# Reading the interface of a minibinder for a clostridial DUF177 protein

The starting design is a 66-residue minibinder that sets strands, loops and a helix against its target, a DUF177 domain-containing protein from Clostridium.

Target sequence: MIVNLSEITKCKNFKKEVHMCYERSPIYFDGDKIQFSKPINADGTISLIDKIVEVKLKVSTELILPCSRCLELFNYPLEFEVNEKLSTVDAEDDEISVIEGDNINVTEILENSIIMTLPTKILCKEDCKGLCQQCGANLNDTSCTCNNYDVDIRFSNLKDLFFTE

Starting design: NKSEYEFIIYVVDKNYNVVKTYRERAFGTEKEARKMAKRLKKEYRKKLKIDKKLKVFVKILKLRNQ

Every structure and binding outcome here comes from computation, and none has been measured.

On the binder's sheet side, Y10, V12, V18 and F57 gather around target F29. Binder Y16, K55, F57 and K59 meet the target helix bearing E108, N112, I115 and M116. The binder's first helix presents K38, K42, R45 and K46 to an acidic target loop running from D90 to E100.

Each design below is made from the incumbent, meaning the best design so far, and compared with it. Substitutions always refer to the binder.

## 1. I8W

I8W ranks about level with the starting design, which remains the incumbent. On the first strand, isoleucine only grazes target T120, whereas the larger tryptophan rests against it. Extra contact does not necessarily improve predicted binding.

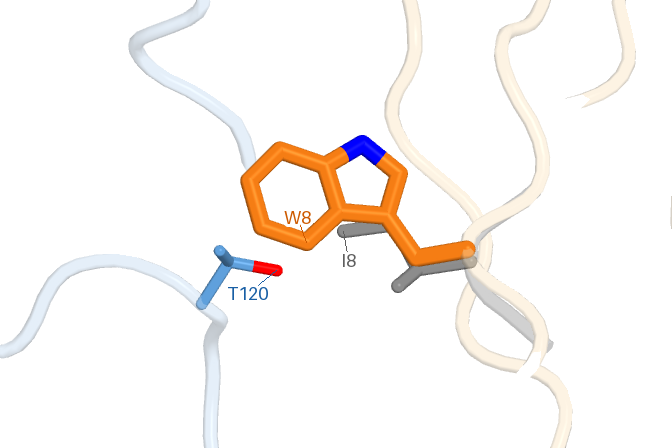
I8W beside target T120, with the old side chain in gray, the new one in orange and the target in blue. These views use one predicted model apiece and draw its polar contacts as dashes; the text counts only contacts that most of the models share.

## 2. F57Y

F57Y scores far below the incumbent and is dropped. On the third strand, phenylalanine nestles among target F29, N112, I115 and M116. With tyrosine, the binder cannot be placed reliably. The only addition is a hydroxyl, so this largely nonpolar site may lack the room or the hydrogen-bond partner for it.

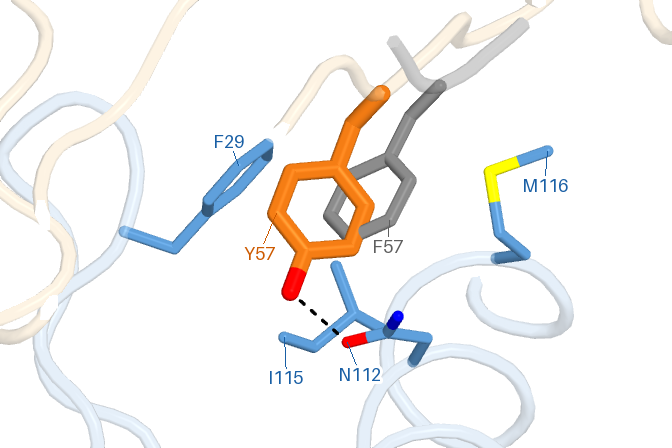
F57Y with target F29, N112, I115 and M116.

## 3. K42N

K42N is expected to reduce affinity, so lysine stays. From the binder helix, it forms a salt bridge with target D90 and hydrogen bonds to the backbone of A91 and D93. Asparagine holds no consistent contact, probably because it lacks both the reach and the positive charge.

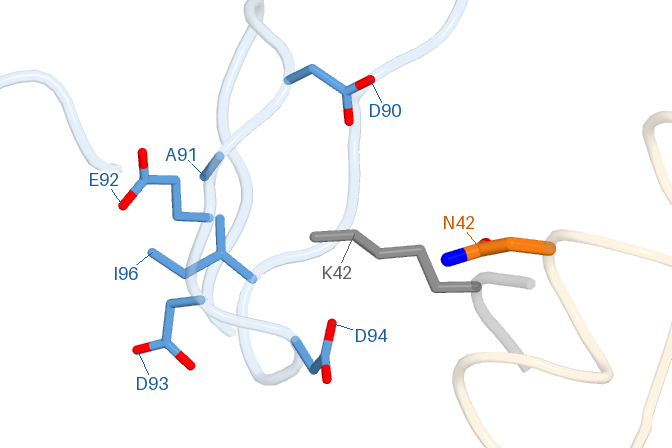
K42N beside target D90, A91, E92, D93, D94 and I96.

## 4. K38Y+K42D+K55E

K38Y+K42D+K55E ranks far worse and is discarded. The three lysines pair with target E95, D90 and E108 respectively, and without them no dependable binding arrangement emerges. Removing three positive charges and adding two negative ones plausibly causes repulsion from this acidic surface, though the damage cannot be assigned to any single substitution.

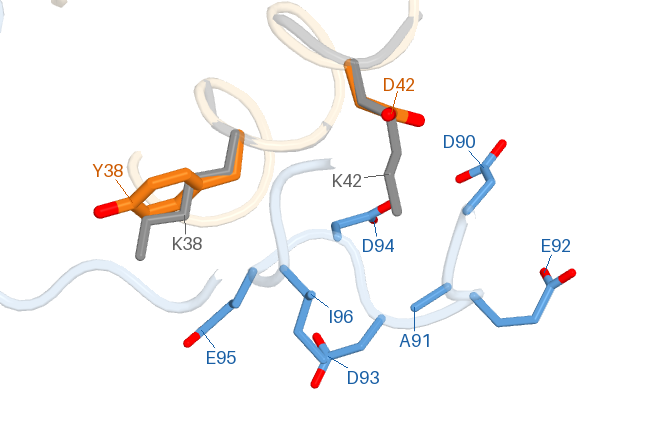
K38Y and K42D laid onto the incumbent's pose, with target residues D90 through I96.

## 5. K55M

K55M is a better predicted binder and becomes the incumbent. On the third strand, lysine makes a salt bridge to target E108 and a hydrogen bond to N112. Methionine gives up both but still lies against E108.

Meanwhile, binder K14 takes over the salt bridge to E108, and binder K42 gains a hydrogen bond to the backbone of target I96. The benefit may come from this rearrangement as much as from methionine itself.

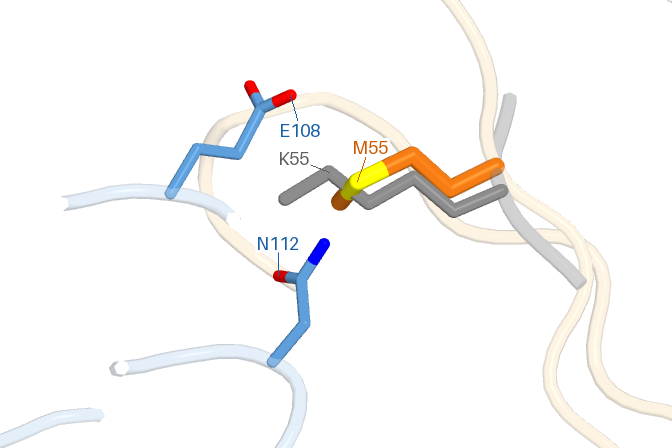
K55M with target E108 and N112.

## 6. V18K

V18K scores below the incumbent and is not kept. The loop valine sits against target F29 and D30, while lysine only brushes D30. Binder K42 also loses contact with target D94. A nearby acid does not guarantee a salt bridge, and compact nonpolar packing seems more useful here.

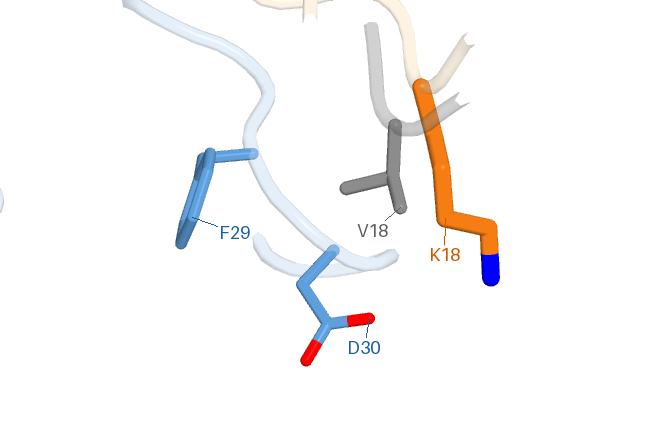
V18K with target F29 and D30.

## 7. Y10H

Y10H gives a poorer predicted binder, so tyrosine remains. On the first strand, it touches target F29 and D30 and hydrogen bonds to the latter. Histidine retains only the F29 contact, and binder V18 separates from F29. The shorter side chain probably cannot span both target residues.

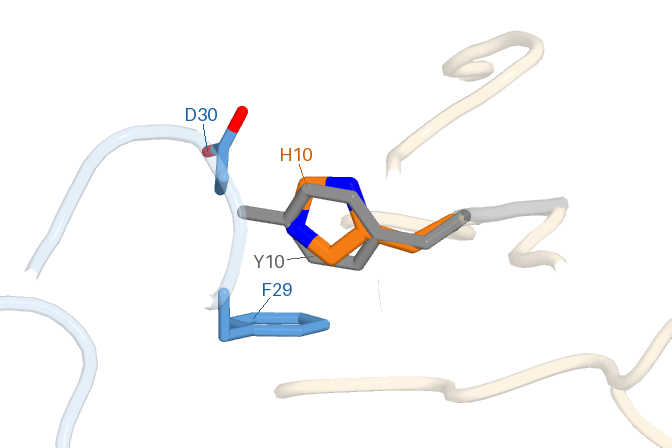
Y10H with target F29 and D30.

## 8. Y10F+K14R+V58R

Y10F+K14R+V58R falls far below the incumbent, and all three are dropped. Phenylalanine still meets target F29 and D30 but has no hydroxyl for the hydrogen bond. Binder R14 preserves the salt bridge to target E108. Binder R58 leans on target E165, where valine only skims M116 and E165.

Binder K42 also loses its contacts with target D94 and I96. The missing D30 hydrogen bond echoes Y10H and is a reasonable suspect, but this design does not isolate it.

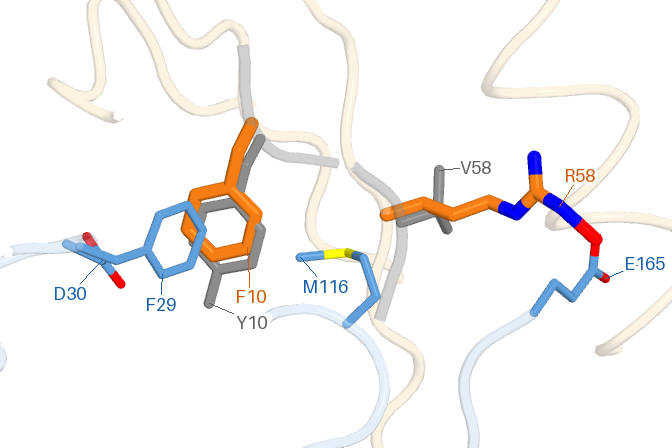
Y10F and V58R with target F29, D30, M116 and E165.

## 9. F57E

F57E is expected to reduce affinity sharply and is rejected. As with tyrosine, the prediction yields no trustworthy placement. Glutamate would bring a charge into phenylalanine's site among target F29, I115 and M116, likely shedding bound water with little in return.

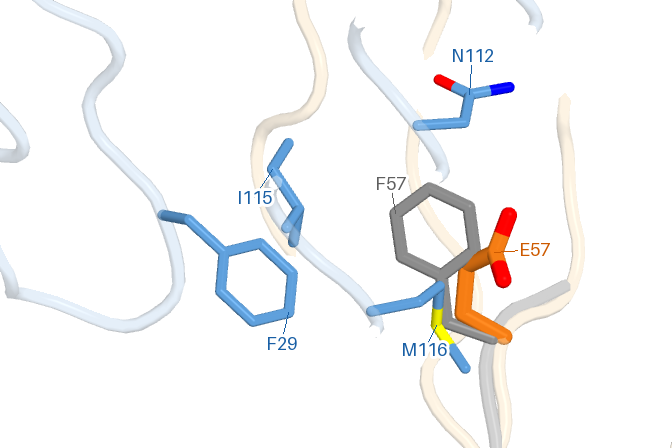
F57E laid onto the incumbent's pose, with target F29, N112, I115 and M116.

## 10. F57L

F57L ranks better and joins K55M in the incumbent. Leucine keeps phenylalanine's contacts with target N112 and M116 but lets go of F29 and I115, and the binder shifts. Binder Y10 now reaches target M116, and binder Y16 settles against target F29 and N112.

In exchange, binder V12 leaves target F29, binder K14 stops packing against target E108, and binder K38 loses its salt bridge to target E95. Taken with tyrosine and glutamate, this suggests that position 57 needs a fully nonpolar side chain, and that a smaller one lets its neighbors seat more favorably.

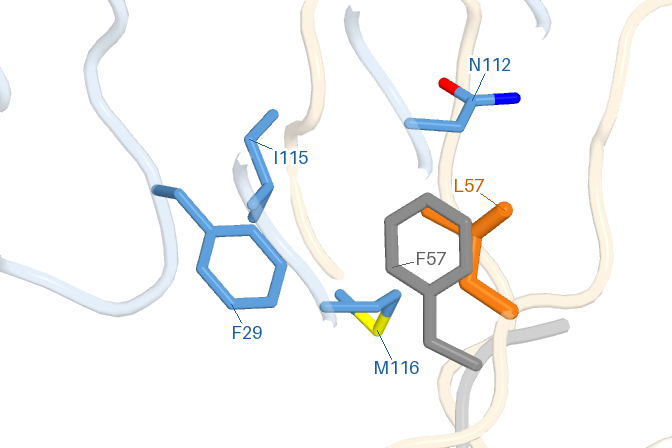
F57L with target F29, N112, I115 and M116.

## 11. K35R

K35R leaves the ranking essentially unchanged, and the incumbent stands. This helix lysine rests on target E95, which arginine scarcely reaches. The charge is conserved, and the lighter contact appears to cost little.

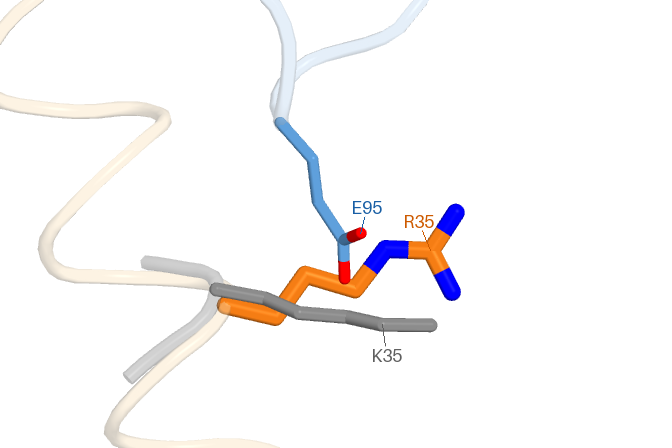
K35R beside target E95.

## 12. K52E

K52E scores about the same as the incumbent and is not adopted. Either side chain at this loop position makes only glancing contact with target E100. Charge reversal may be tolerated because water screens charges that are not closely paired.

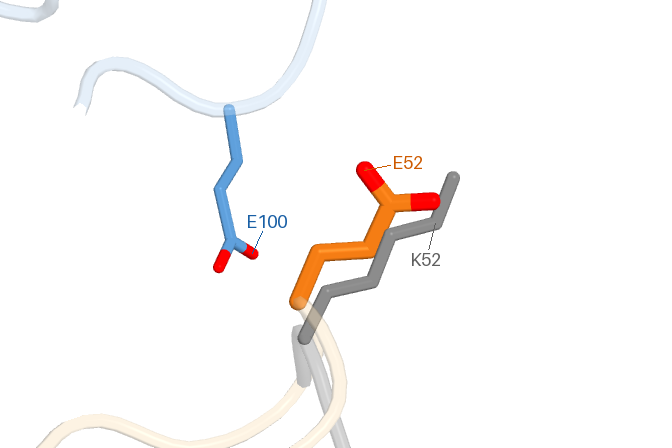
K52E beside target E100.

## 13. K14H+K35R+L61I

K14H+K35R+L61I is expected to enhance affinity, and all three pass into the new incumbent. Histidine replaces the salt bridge to target E108 with a hydrogen bond, arginine again loosens the contact with target E95, and isoleucine lies against target T120 as leucine does. Binder M55 also gains contact with target N112.

Since K35R alone is neutral, K14H or L61I may matter more, but neither is tested separately and the three could act together.

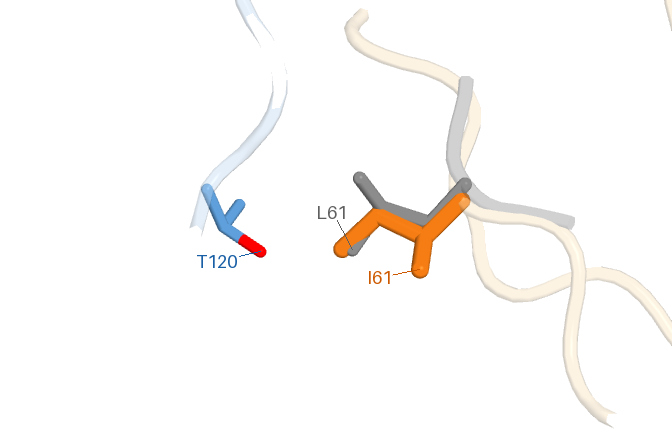
L61I beside target T120.

## 14. K42F

K42F ranks worse and is set aside. In the incumbent, lysine pairs with target D90, lies along D94 and hydrogen bonds to the backbone of A91, D93 and I96. Phenylalanine sustains none of this, and binder K46 loses its own salt bridge to D90. Both a small polar residue and a large aromatic one fall short, which points to a need for lysine's charged, hydrogen-donating tip.

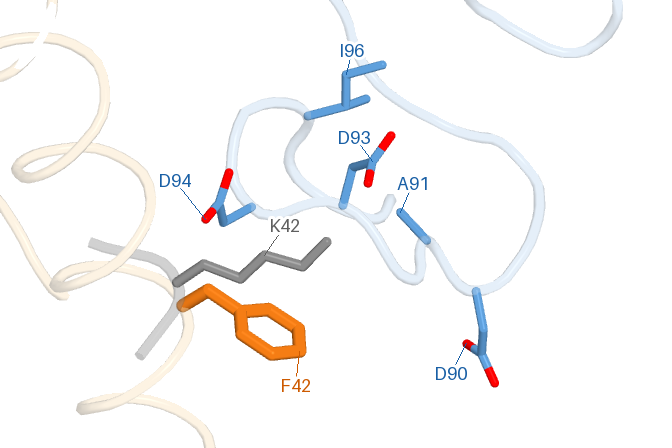
K42F with target D90, A91, D93, D94 and I96.

## 15. M55S

M55S is a poorer predicted binder, so methionine is retained. It lies across target E108 and N112, whereas serine hardly reaches E108. The hydrogen bond from binder H14 to E108 also disappears. With methionine ahead of both lysine and serine in their respective comparisons, this position seems to favor length without charge.

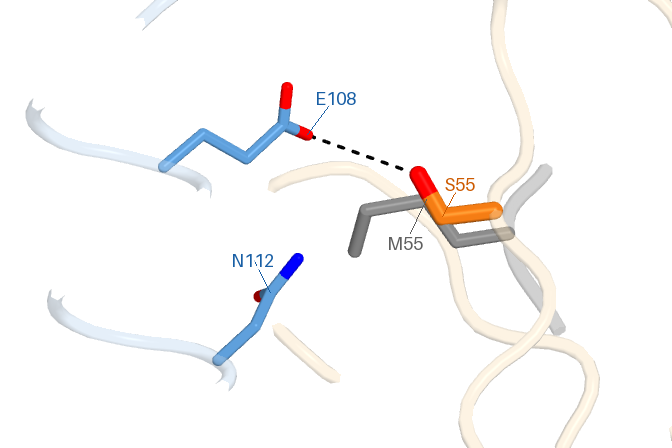
M55S with target E108 and N112.

## 16. I50D

I50D makes no appreciable difference to the ranking, and the incumbent holds. Neither residue at this loop position engages the target consistently, which probably explains why so large a chemical change is tolerated. Binder Y16 loses a hydrogen bond to the backbone of target N112 without evident cost.

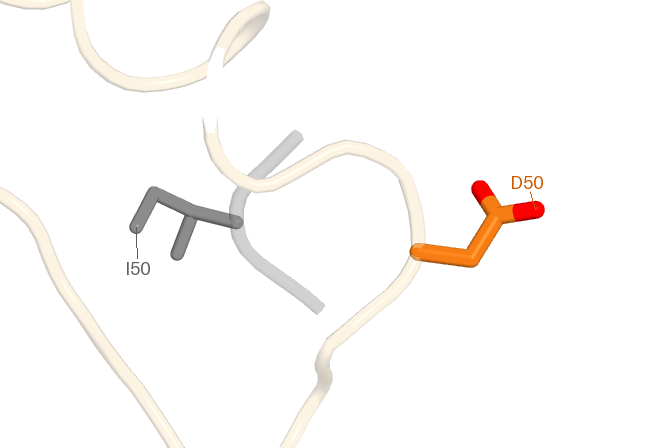
I50D with the old binder laid onto the new pose and no target residue near enough to draw.

## 17. E43K

E43K scores on a par with the incumbent and is not carried forward. Although it adjoins binder K42 in the helix, position 43 makes no lasting target contact with either side chain. The bond from binder Y16 to the target N112 backbone again lapses. Added positive charge appears to offer little without a partner.

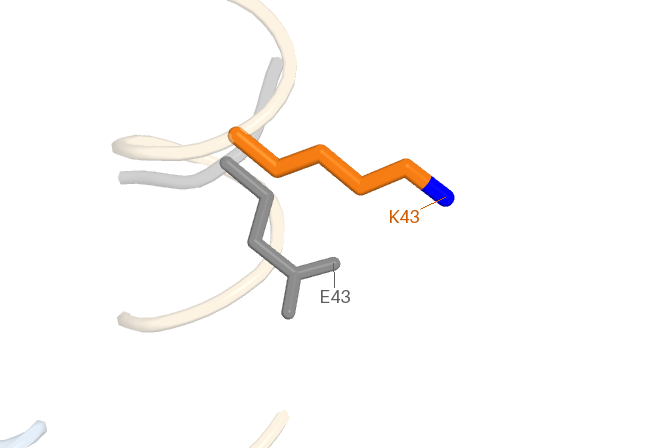
E43K, with no target residue near enough to draw.

## The final design and what the target wants

The best design overall is K14H+K35R+K55M+F57L+L61I, from design 13. It ranks far better than the start, and its interface is predicted with confidence.

Final sequence: NKSEYEFIIYVVDHNYNVVKTYRERAFGTEKEARRMAKRLKKEYRKKLKIDKKLMVLVKIIKLRNQ

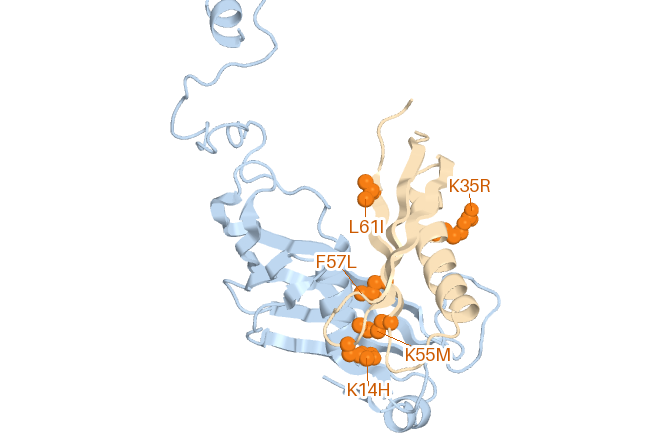
The final complex, with the target in pale blue, the binder in pale orange and side chains that differ from the start as orange spheres.

Against target F29 and the helix from E108 to M116, the predictions favor close packing edged with hydrogen bonds. On the binder, that means a modest nonpolar side chain such as leucine at 57, a long uncharged one such as methionine at 55, and compact valine at 18. Tyrosine suits position 10, where it covers target F29 and bonds to D30. Binder H14, Y16, K59 and I61 complete this face, though their individual contributions are untested.

Against the target's acidic loop, the predictions favor well-placed positive charge, particularly binder K42, which engages both a carboxylate and the backbone. Binder R39, R45 and K46 add salt bridges to target D94, E100 and D90 respectively.

The single substitutions tried at binder positions 8, 35, 43, 50 and 52 matter little. The predictions disfavor a hydroxyl or negative charge at 57, replacing lysine at 42, a short side chain at 55, lysine at 18, losing the tyrosine at 10, and stripping several positive charges from the interface at once.